Mutations in an antibody Fv designed against a helix-turn-helix protein

The target was a helix-turn-helix domain-containing protein from Ktedonobacterales, with this sequence: MSQRRSDVVLAPVMQSGDVPLLLLTITQAAQRLNVSRSLLYDLVLSGEMVSIKIKKARRIPVAELEAFIQKQLQGGKDDE

The starting antibody Fv, numbered sequentially along each chain, was: VH: EVQLVESGGGLVQPGGSLRLSCAASGYSLSKYGIHWVRQAPGKGLEWVGYNHADADVSNYNEKFKGRFTISSDKSKNTAYLQMNSLRAEDTAVYYCSRLRPLRGIAYWGQGTLVTVSS VL: DIQMTQSPSSLSASVGDRVTITCRASQAIGTNLAWYQQKPGKAPKLLIYSASRLQTGVPSRFSGSGSGTDFTLTISSLQPEDFATYYCQEYYSDAYTFGQGTKVEIK

Here is the predicted structure of the unmutated complex.
Amino acid sequence: MSQRRSDVVLAPVMQSGDVPLLLLTITQAAQRLNVSRSLLYDLVLSGEMVSIKIKKARRIPVAELEAFIQKQLQGGKDDE
Amino acid sequence: EVQLVESGGGLVQPGGSLRLSCAASGYSLSKYGIHWVRQAPGKGLEWVGYNHADADVSNYNEKFKGRFTISSDKSKNTAYLQMNSLRAEDTAVYYCSRLRPLRGIAYWGQGTLVTVSS
Amino acid sequence: DIQMTQSPSSLSASVGDRVTITCRASQAIGTNLAWYQQKPGKAPKLLIYSASRLQTGVPSRFSGSGSGTDFTLTISSLQPEDFATYYCQEYYSDAYTFGQGTKVEIK
Repeated sequence: MSQRRSDVVLAPVMQSGDVPLLLLTITQAAQRLNVSRSLLYDLVLSGEMVSIKIKKARRIPVAELEAFIQKQLQGGKDDE
Repeated sequence: EVQLVESGGGLVQPGGSLRLSCAASGYSLSKYGIHWVRQAPGKGLEWVGYNHADADVSNYNEKFKGRFTISSDKSKNTAYLQMNSLRAEDTAVYYCSRLRPLRGIAYWGQGTLVTVSS
Repeated sequence: DIQMTQSPSSLSASVGDRVTITCRASQAIGTNLAWYQQKPGKAPKLLIYSASRLQTGVPSRFSGSGSGTDFTLTISSLQPEDFATYYCQEYYSDAYTFGQGTKVEIK
């Protein structure tokens, strides 16, 4: 897992005996950010958080969660 | 500028129905969902539910499941709260609001009063 | 669902006083907590988000602290416009539970 330039470092999402996940479900991403699923849908559908679709399944790259947190630490500006 | 304006409140008898509207401007309901929050006279704030116009996602306070339905009309940029089987304890000011991810609810409407009384 | 308990339910204070309001969650919510101010006949106004982050345009006399289950809103020097009711809210769960409120009255 790569380190970030600030105090924000996310621990890998681990399954027992498995390699770390690179892509998270909506539920997993919400848990990692400690927010509701409704808030995560707002982030994704507004475009504030990048996601990818694999068929009908929406996934959030772990790197995107880290980038999003870094952006939030430097201040929000989308509807201020 | 983001604005939310509620309408449709009024006096209704117990057992009746009422539909509230929340007209959003300054942003699209396709980007952010709408929360409904109510406040009975002299009481605290109570979350009612959430709906996102583009997501097939709705969540309701368990207290209101089956009686209240939140929906949206993207073409009018308007959210709705359909209230059925109203009771006296549903008398409250109803606010629509928009929660900013990780930053709380910064946008509130002015509220619309619903009075349930014989 | 998560319960949010505020203390005290009401308090009386004078202009210039330091005021402290607490909020306790029935389970850990990290820092997913907001504080709101509400004056009679008005919609709530966001003061603090993420437990300790000050909302734009809110005076610096307001501050928040805490994580997990115990949270505090502090007004360092109460002003006449600060007489209001204050609410905490968790946004960790899909229940978005509010505390019952704390009324701050002039002494």

All structures were computed, and each effect came from comparing predicted interfaces rather than from measurement.

The first trial, heavy R103V/Y107Q, seemed to hurt predicted binding. It removed a positive charge and an aromatic ring from CDR-H3. Neither this variant nor the starting design settled into a reliable pose, so no contacts could explain the difference. The starting design remained the baseline.

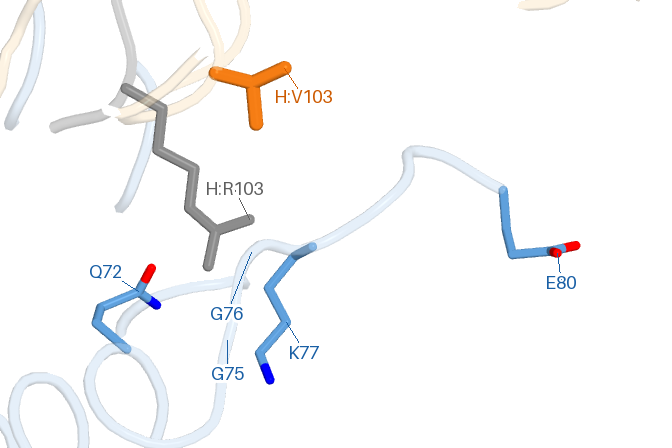
Heavy R103V near target Q72, K77 and E80, with the old side chain gray, the new one orange and target residues blue. Only one of the repeated predictions is pictured each time, with dashes for its possible hydrogen bonds; some don't hold up in repeat predictions, and the text doesn't count them.

The second trial paired heavy L99R with light Y92R, and the verdict was a predicted gain. A defined pose now emerged. Heavy R99, in CDR-H3, lay against target L39. Light R92, in CDR-L3, packed along the target loop at N34 and V35, hydrogen-bonding to N34 and the V35 backbone, while its own backbone paired with that of S36. Arginine offers both reach and several hydrogen-bond donors, which plausibly suited this loop. The two contributions could not be separated, and both mutations entered the baseline.

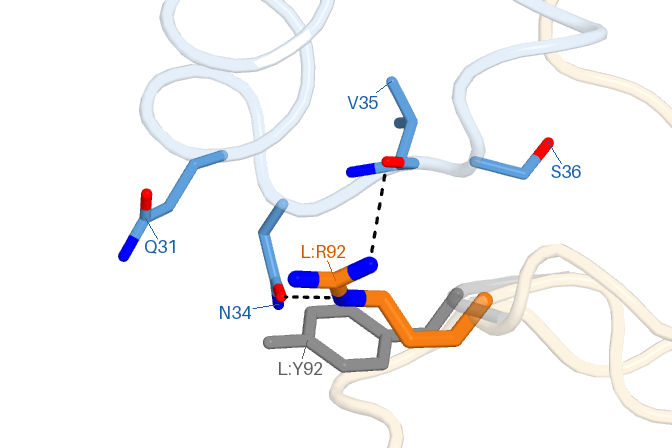
Light Y92R beside target Q31, N34, V35 and S36.

According to the model, heavy Y50N/L102N probably lowered affinity. In CDR-H2, Y50 had packed against target S38 and hydrogen-bonded to its backbone and to D42, whereas asparagine made only a bond to S38. In CDR-H3, L102 had rested on target L39, F68 and Q72, but asparagine merely grazed that area. Heavy H52 and R99 picked up polar contacts with D42, apparently too little to offset a shorter reach at one site and a polar amide facing a hydrophobic patch at the other. The pair was dropped.

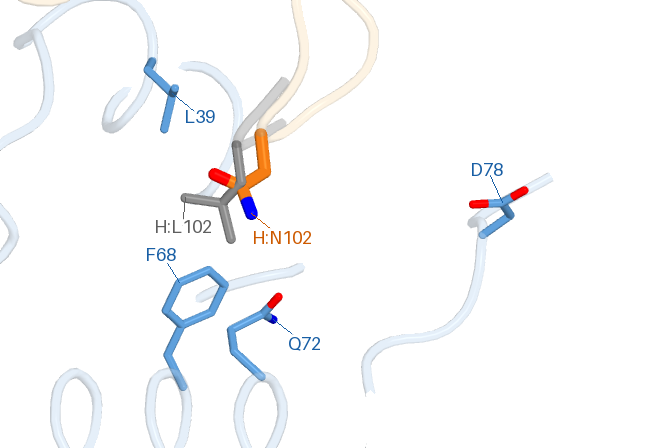
Heavy L102N with target L39, F68, Q72 and D78.

Heavy P101L, in CDR-H3, appeared to help binding in the prediction. Proline had packed against target L43 and E48. Leucine kept both contacts, added D42 and formed a backbone hydrogen bond to E80. Proline restricts the main chain and lacks an amide hydrogen, so the benefit may have come from freeing the backbone as much as from the new side chain. The mutation joined the baseline.

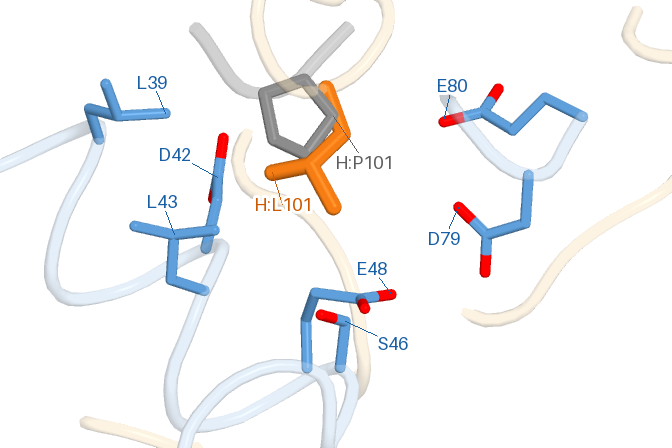
Heavy P101L among target D42, L43, E48 and E80.

Heavy R99L/L101P, which restored two starting residues, was judged a large predicted loss. Leucine at 99 still touched target L39, but proline at 101 lacked the E48 contact and the bond to E80. Heavy R100 also left E80, and light Y96 lost its bond to S38, although new contacts arose elsewhere, including one from heavy Y32 to E48. Arginine's charge may have mattered near the acidic D42, but the proline was an equally possible cause. The baseline kept R99 and L101.

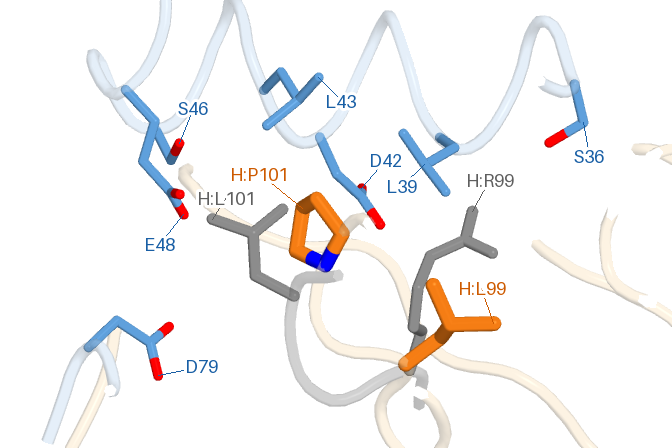
Heavy R99L/L101P with target L39, D42, L43 and E48.

In the model, heavy Y50L/A55T probably cut affinity sharply. Both positions lie in CDR-H2. Leucine still packed against target S38 but, having no hydroxyl, lost the tyrosine's bonds to the S38 backbone and D42. Position 55 shifted from target Y41 to L45 on becoming threonine. New contacts from heavy H52 and L102 did not make up the difference. Both replacements of Y50 had now severed its link to D42, suggesting that the link mattered, though neither was tested alone. The baseline stood.

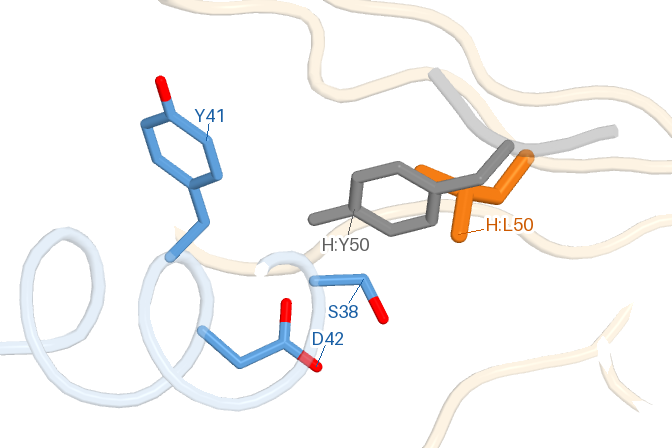
Heavy Y50L facing target S38, Y41 and D42.

Heavy L102M together with light Y91D seemed to improve computed binding. In the current baseline, heavy L102 touched target F68 and D78. Methionine instead packed against L39, L43 and F68, and its flexible, unbranched chain may have fitted this hydrophobic cluster more closely. Light position 91, in CDR-L3, only brushed target S36 as either residue. The contacts thus pointed toward methionine without isolating its effect, and both mutations were carried forward.

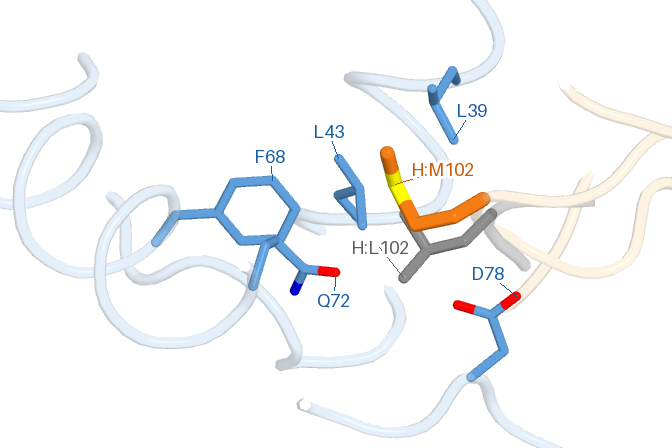
Heavy L102M with target L39, L43, F68, Q72 and D78.

For light D94S, the computed verdict was a loss. This CDR-L3 aspartate had packed against target R37, formed a salt bridge with it and hydrogen-bonded to its backbone. Serine, shorter and uncharged, held no lasting contact with the target, and heavy R100 also slipped off E80. As a single mutation, it gave fairly direct support for placing a negative charge opposite R37. Aspartate was retained.

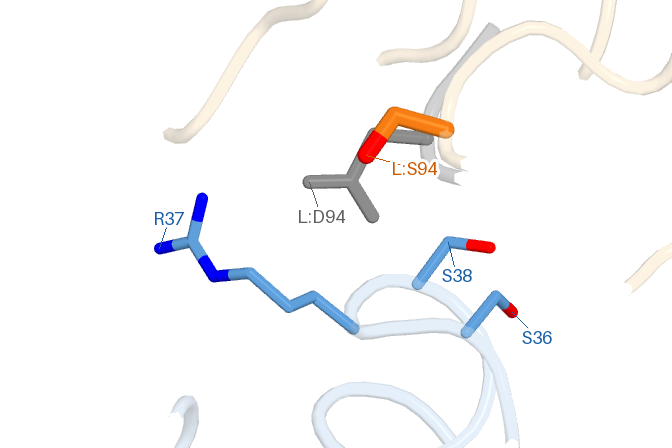
Light D94S beside target S36, R37 and S38.

The model indicated that heavy R99K with light S93A probably weakened affinity greatly. Heavy R99 had packed against target L39, while lysine found no stable contact. Light position 93, in CDR-L3, skimmed S36 both before and after. Since lysine preserves the charge, arginine's longer reach and flat guanidinium group may have been needed as well, although the loss of the serine hydroxyl could have contributed. Neither mutation was kept.

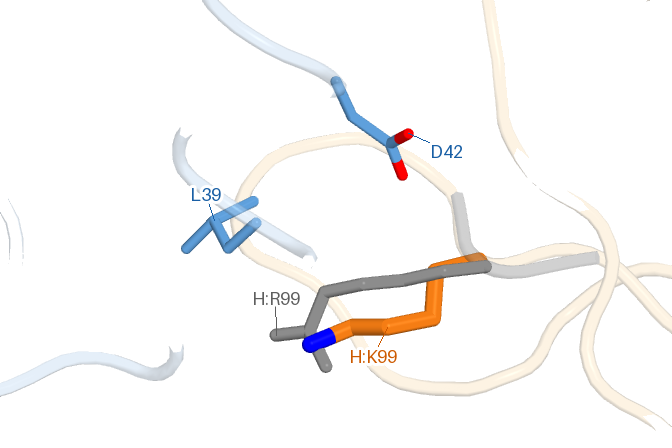
Heavy R99K near target L39 and D42.

Heavy Y32N/L101F appeared to hurt predicted binding severely. In CDR-H1, Y32 had lain against target D42 and S46, whereas asparagine made only glancing contact with D42 and D79. Phenylalanine at 101 kept the leucine's contacts with D42, L43, E48 and D79 and added S46. However, heavy H52 and A55 came away from Y41, and heavy R100 from D79. Losing one ring or accommodating the other may have shifted the neighboring loops. The baseline was unchanged.

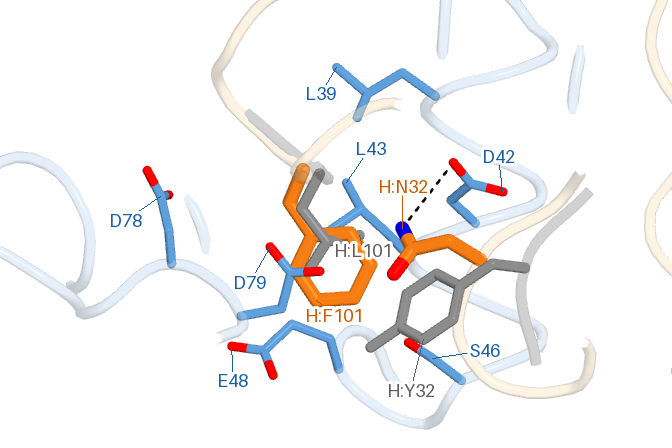
Heavy Y32N/L101F with target D42, L43, S46, E48 and D79.

Heavy G33Y, also in CDR-H1, came out as a large predicted loss. Glycine had contributed a backbone hydrogen bond to target D42. Tyrosine preserved it and added packing against S38 and Y41, and heavy R99 gained a salt bridge to D42. Yet heavy Y50 lost both its hydrogen bonds, and heavy H52 lost Y41. The ring had apparently crowded out its neighbors, so a residue could gain contacts while the interface as a whole suffered. Glycine stayed.

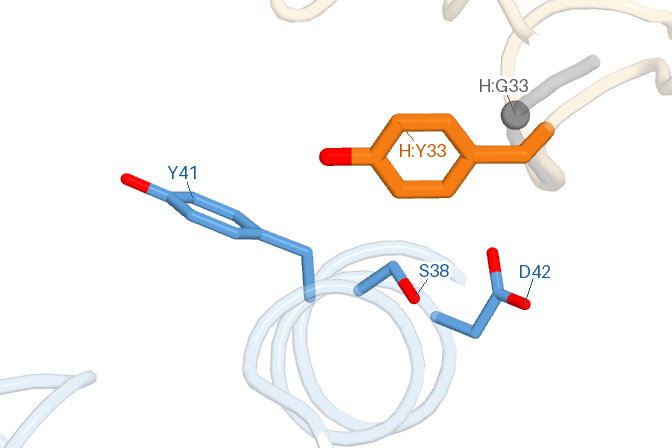
Heavy G33Y against target S38, Y41 and D42.

By the model's estimate, heavy L101N probably left affinity about the same. Of the leucine's four partners, asparagine kept only target L43, and heavy R100 no longer packed against D79. The leucine's broad packing therefore seemed dispensable, consistent with the earlier gain having come mainly from removing proline. With no clear advantage to asparagine, the baseline kept leucine.

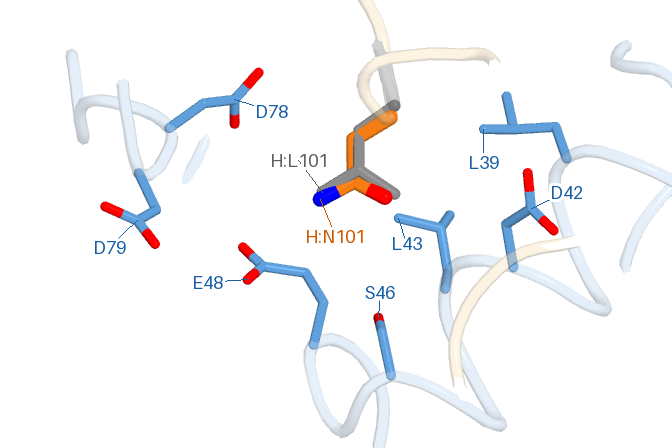
Heavy L101N among target D42, L43, E48 and D79.

Heavy Y32T with light R92Y seemed to do considerable harm to modelled binding. Threonine held on to target D42 but lost S46. Tyrosine at light 92 preserved the contacts with N34 and the backbone pairing with S36, but lost both the packing and the hydrogen bond at V35. Heavy K31 gained a backbone bond to S46, while heavy R100 lost its bond to the D79 backbone. Each mutation gave up one target residue, so either could have been responsible, and both were discarded.

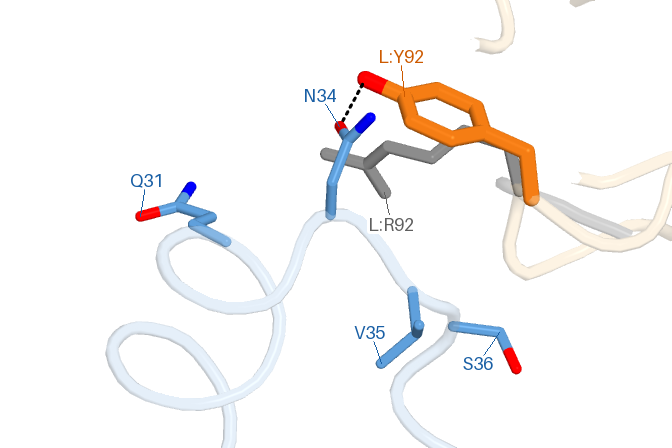
Light R92Y beside target Q31, N34, V35 and S36.

The predicted verdict on heavy S30G was neutral. This CDR-H1 position scarcely reached target L45 as serine or as glycine, so there was probably little to lose. The bond from heavy R100 to the D79 backbone disappeared without evident cost. Serine remained in the baseline.

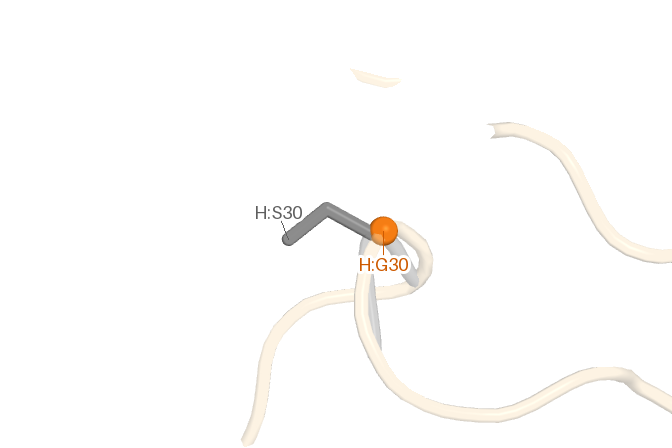
Heavy S30G, with no target residue close enough to be drawn.

According to the model, light D91E probably made little difference to affinity. Glutamate kept the charge and, like aspartate, only grazed target S36. Heavy N59 gained a hydrogen bond to R37, while heavy R100 lost its D79 bond and its packing against E80. These changes may have balanced out or simply been minor, and aspartate was kept.

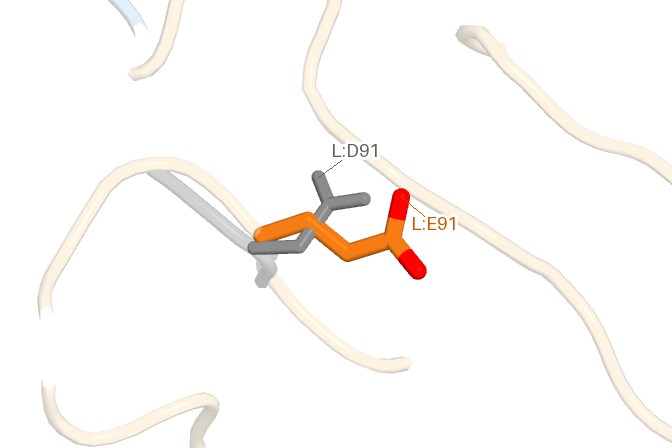
Light D91E, with no target residue near enough to be shown.

The best design was therefore the baseline from the seventh trial, carrying heavy L99R/P101L/L102M and light Y91D/Y92R. It was predicted to bind far better than the starting design, with moderate confidence in its interface. Its sequence was: VH: EVQLVESGGGLVQPGGSLRLSCAASGYSLSKYGIHWVRQAPGKGLEWVGYNHADADVSNYNEKFKGRFTISSDKSKNTAYLQMNSLRAEDTAVYYCSRRRLMRGIAYWGQGTLVTVSS VL: DIQMTQSPSSLSASVGDRVTITCRASQAIGTNLAWYQQKPGKAPKLLIYSASRLQTGVPSRFSGSGSGTDFTLTISSLQPEDFATYYCQEDRSDAYTFGQGTKVEIK

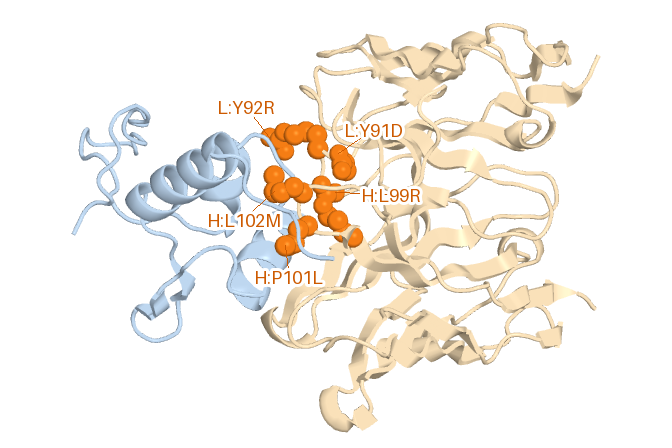
The final complex, with the target pale blue, the antibody pale orange and the side chains that differ from the start as orange spheres.

The predictions favored a binder that covered the target helix from R37 to S46 and held the loop just before it. On the light chain, that meant arginine at 92 along N34 to S36 and aspartate at 94 opposite R37. On the heavy chain, it meant tyrosine at 50 to bridge S38 and D42, tyrosine at 32 over D42 and S46, arginine at 99 against L39, and a flexible hydrophobic side chain at 102 for L39, L43 and F68. Of these, only the aspartate was tested alone.

Heavy 30 and light 91 tolerated modest changes, heavy 101 accepted leucine or asparagine, and the contacts of heavy R100 with the target's acidic tail could sometimes be lost at little cost. The predictions argued against bulk at heavy G33, proline at heavy 101 and removal of the charge at light 94, and more tentatively against a polar residue at heavy 102 or shorter side chains at heavy 32, 50 and 99.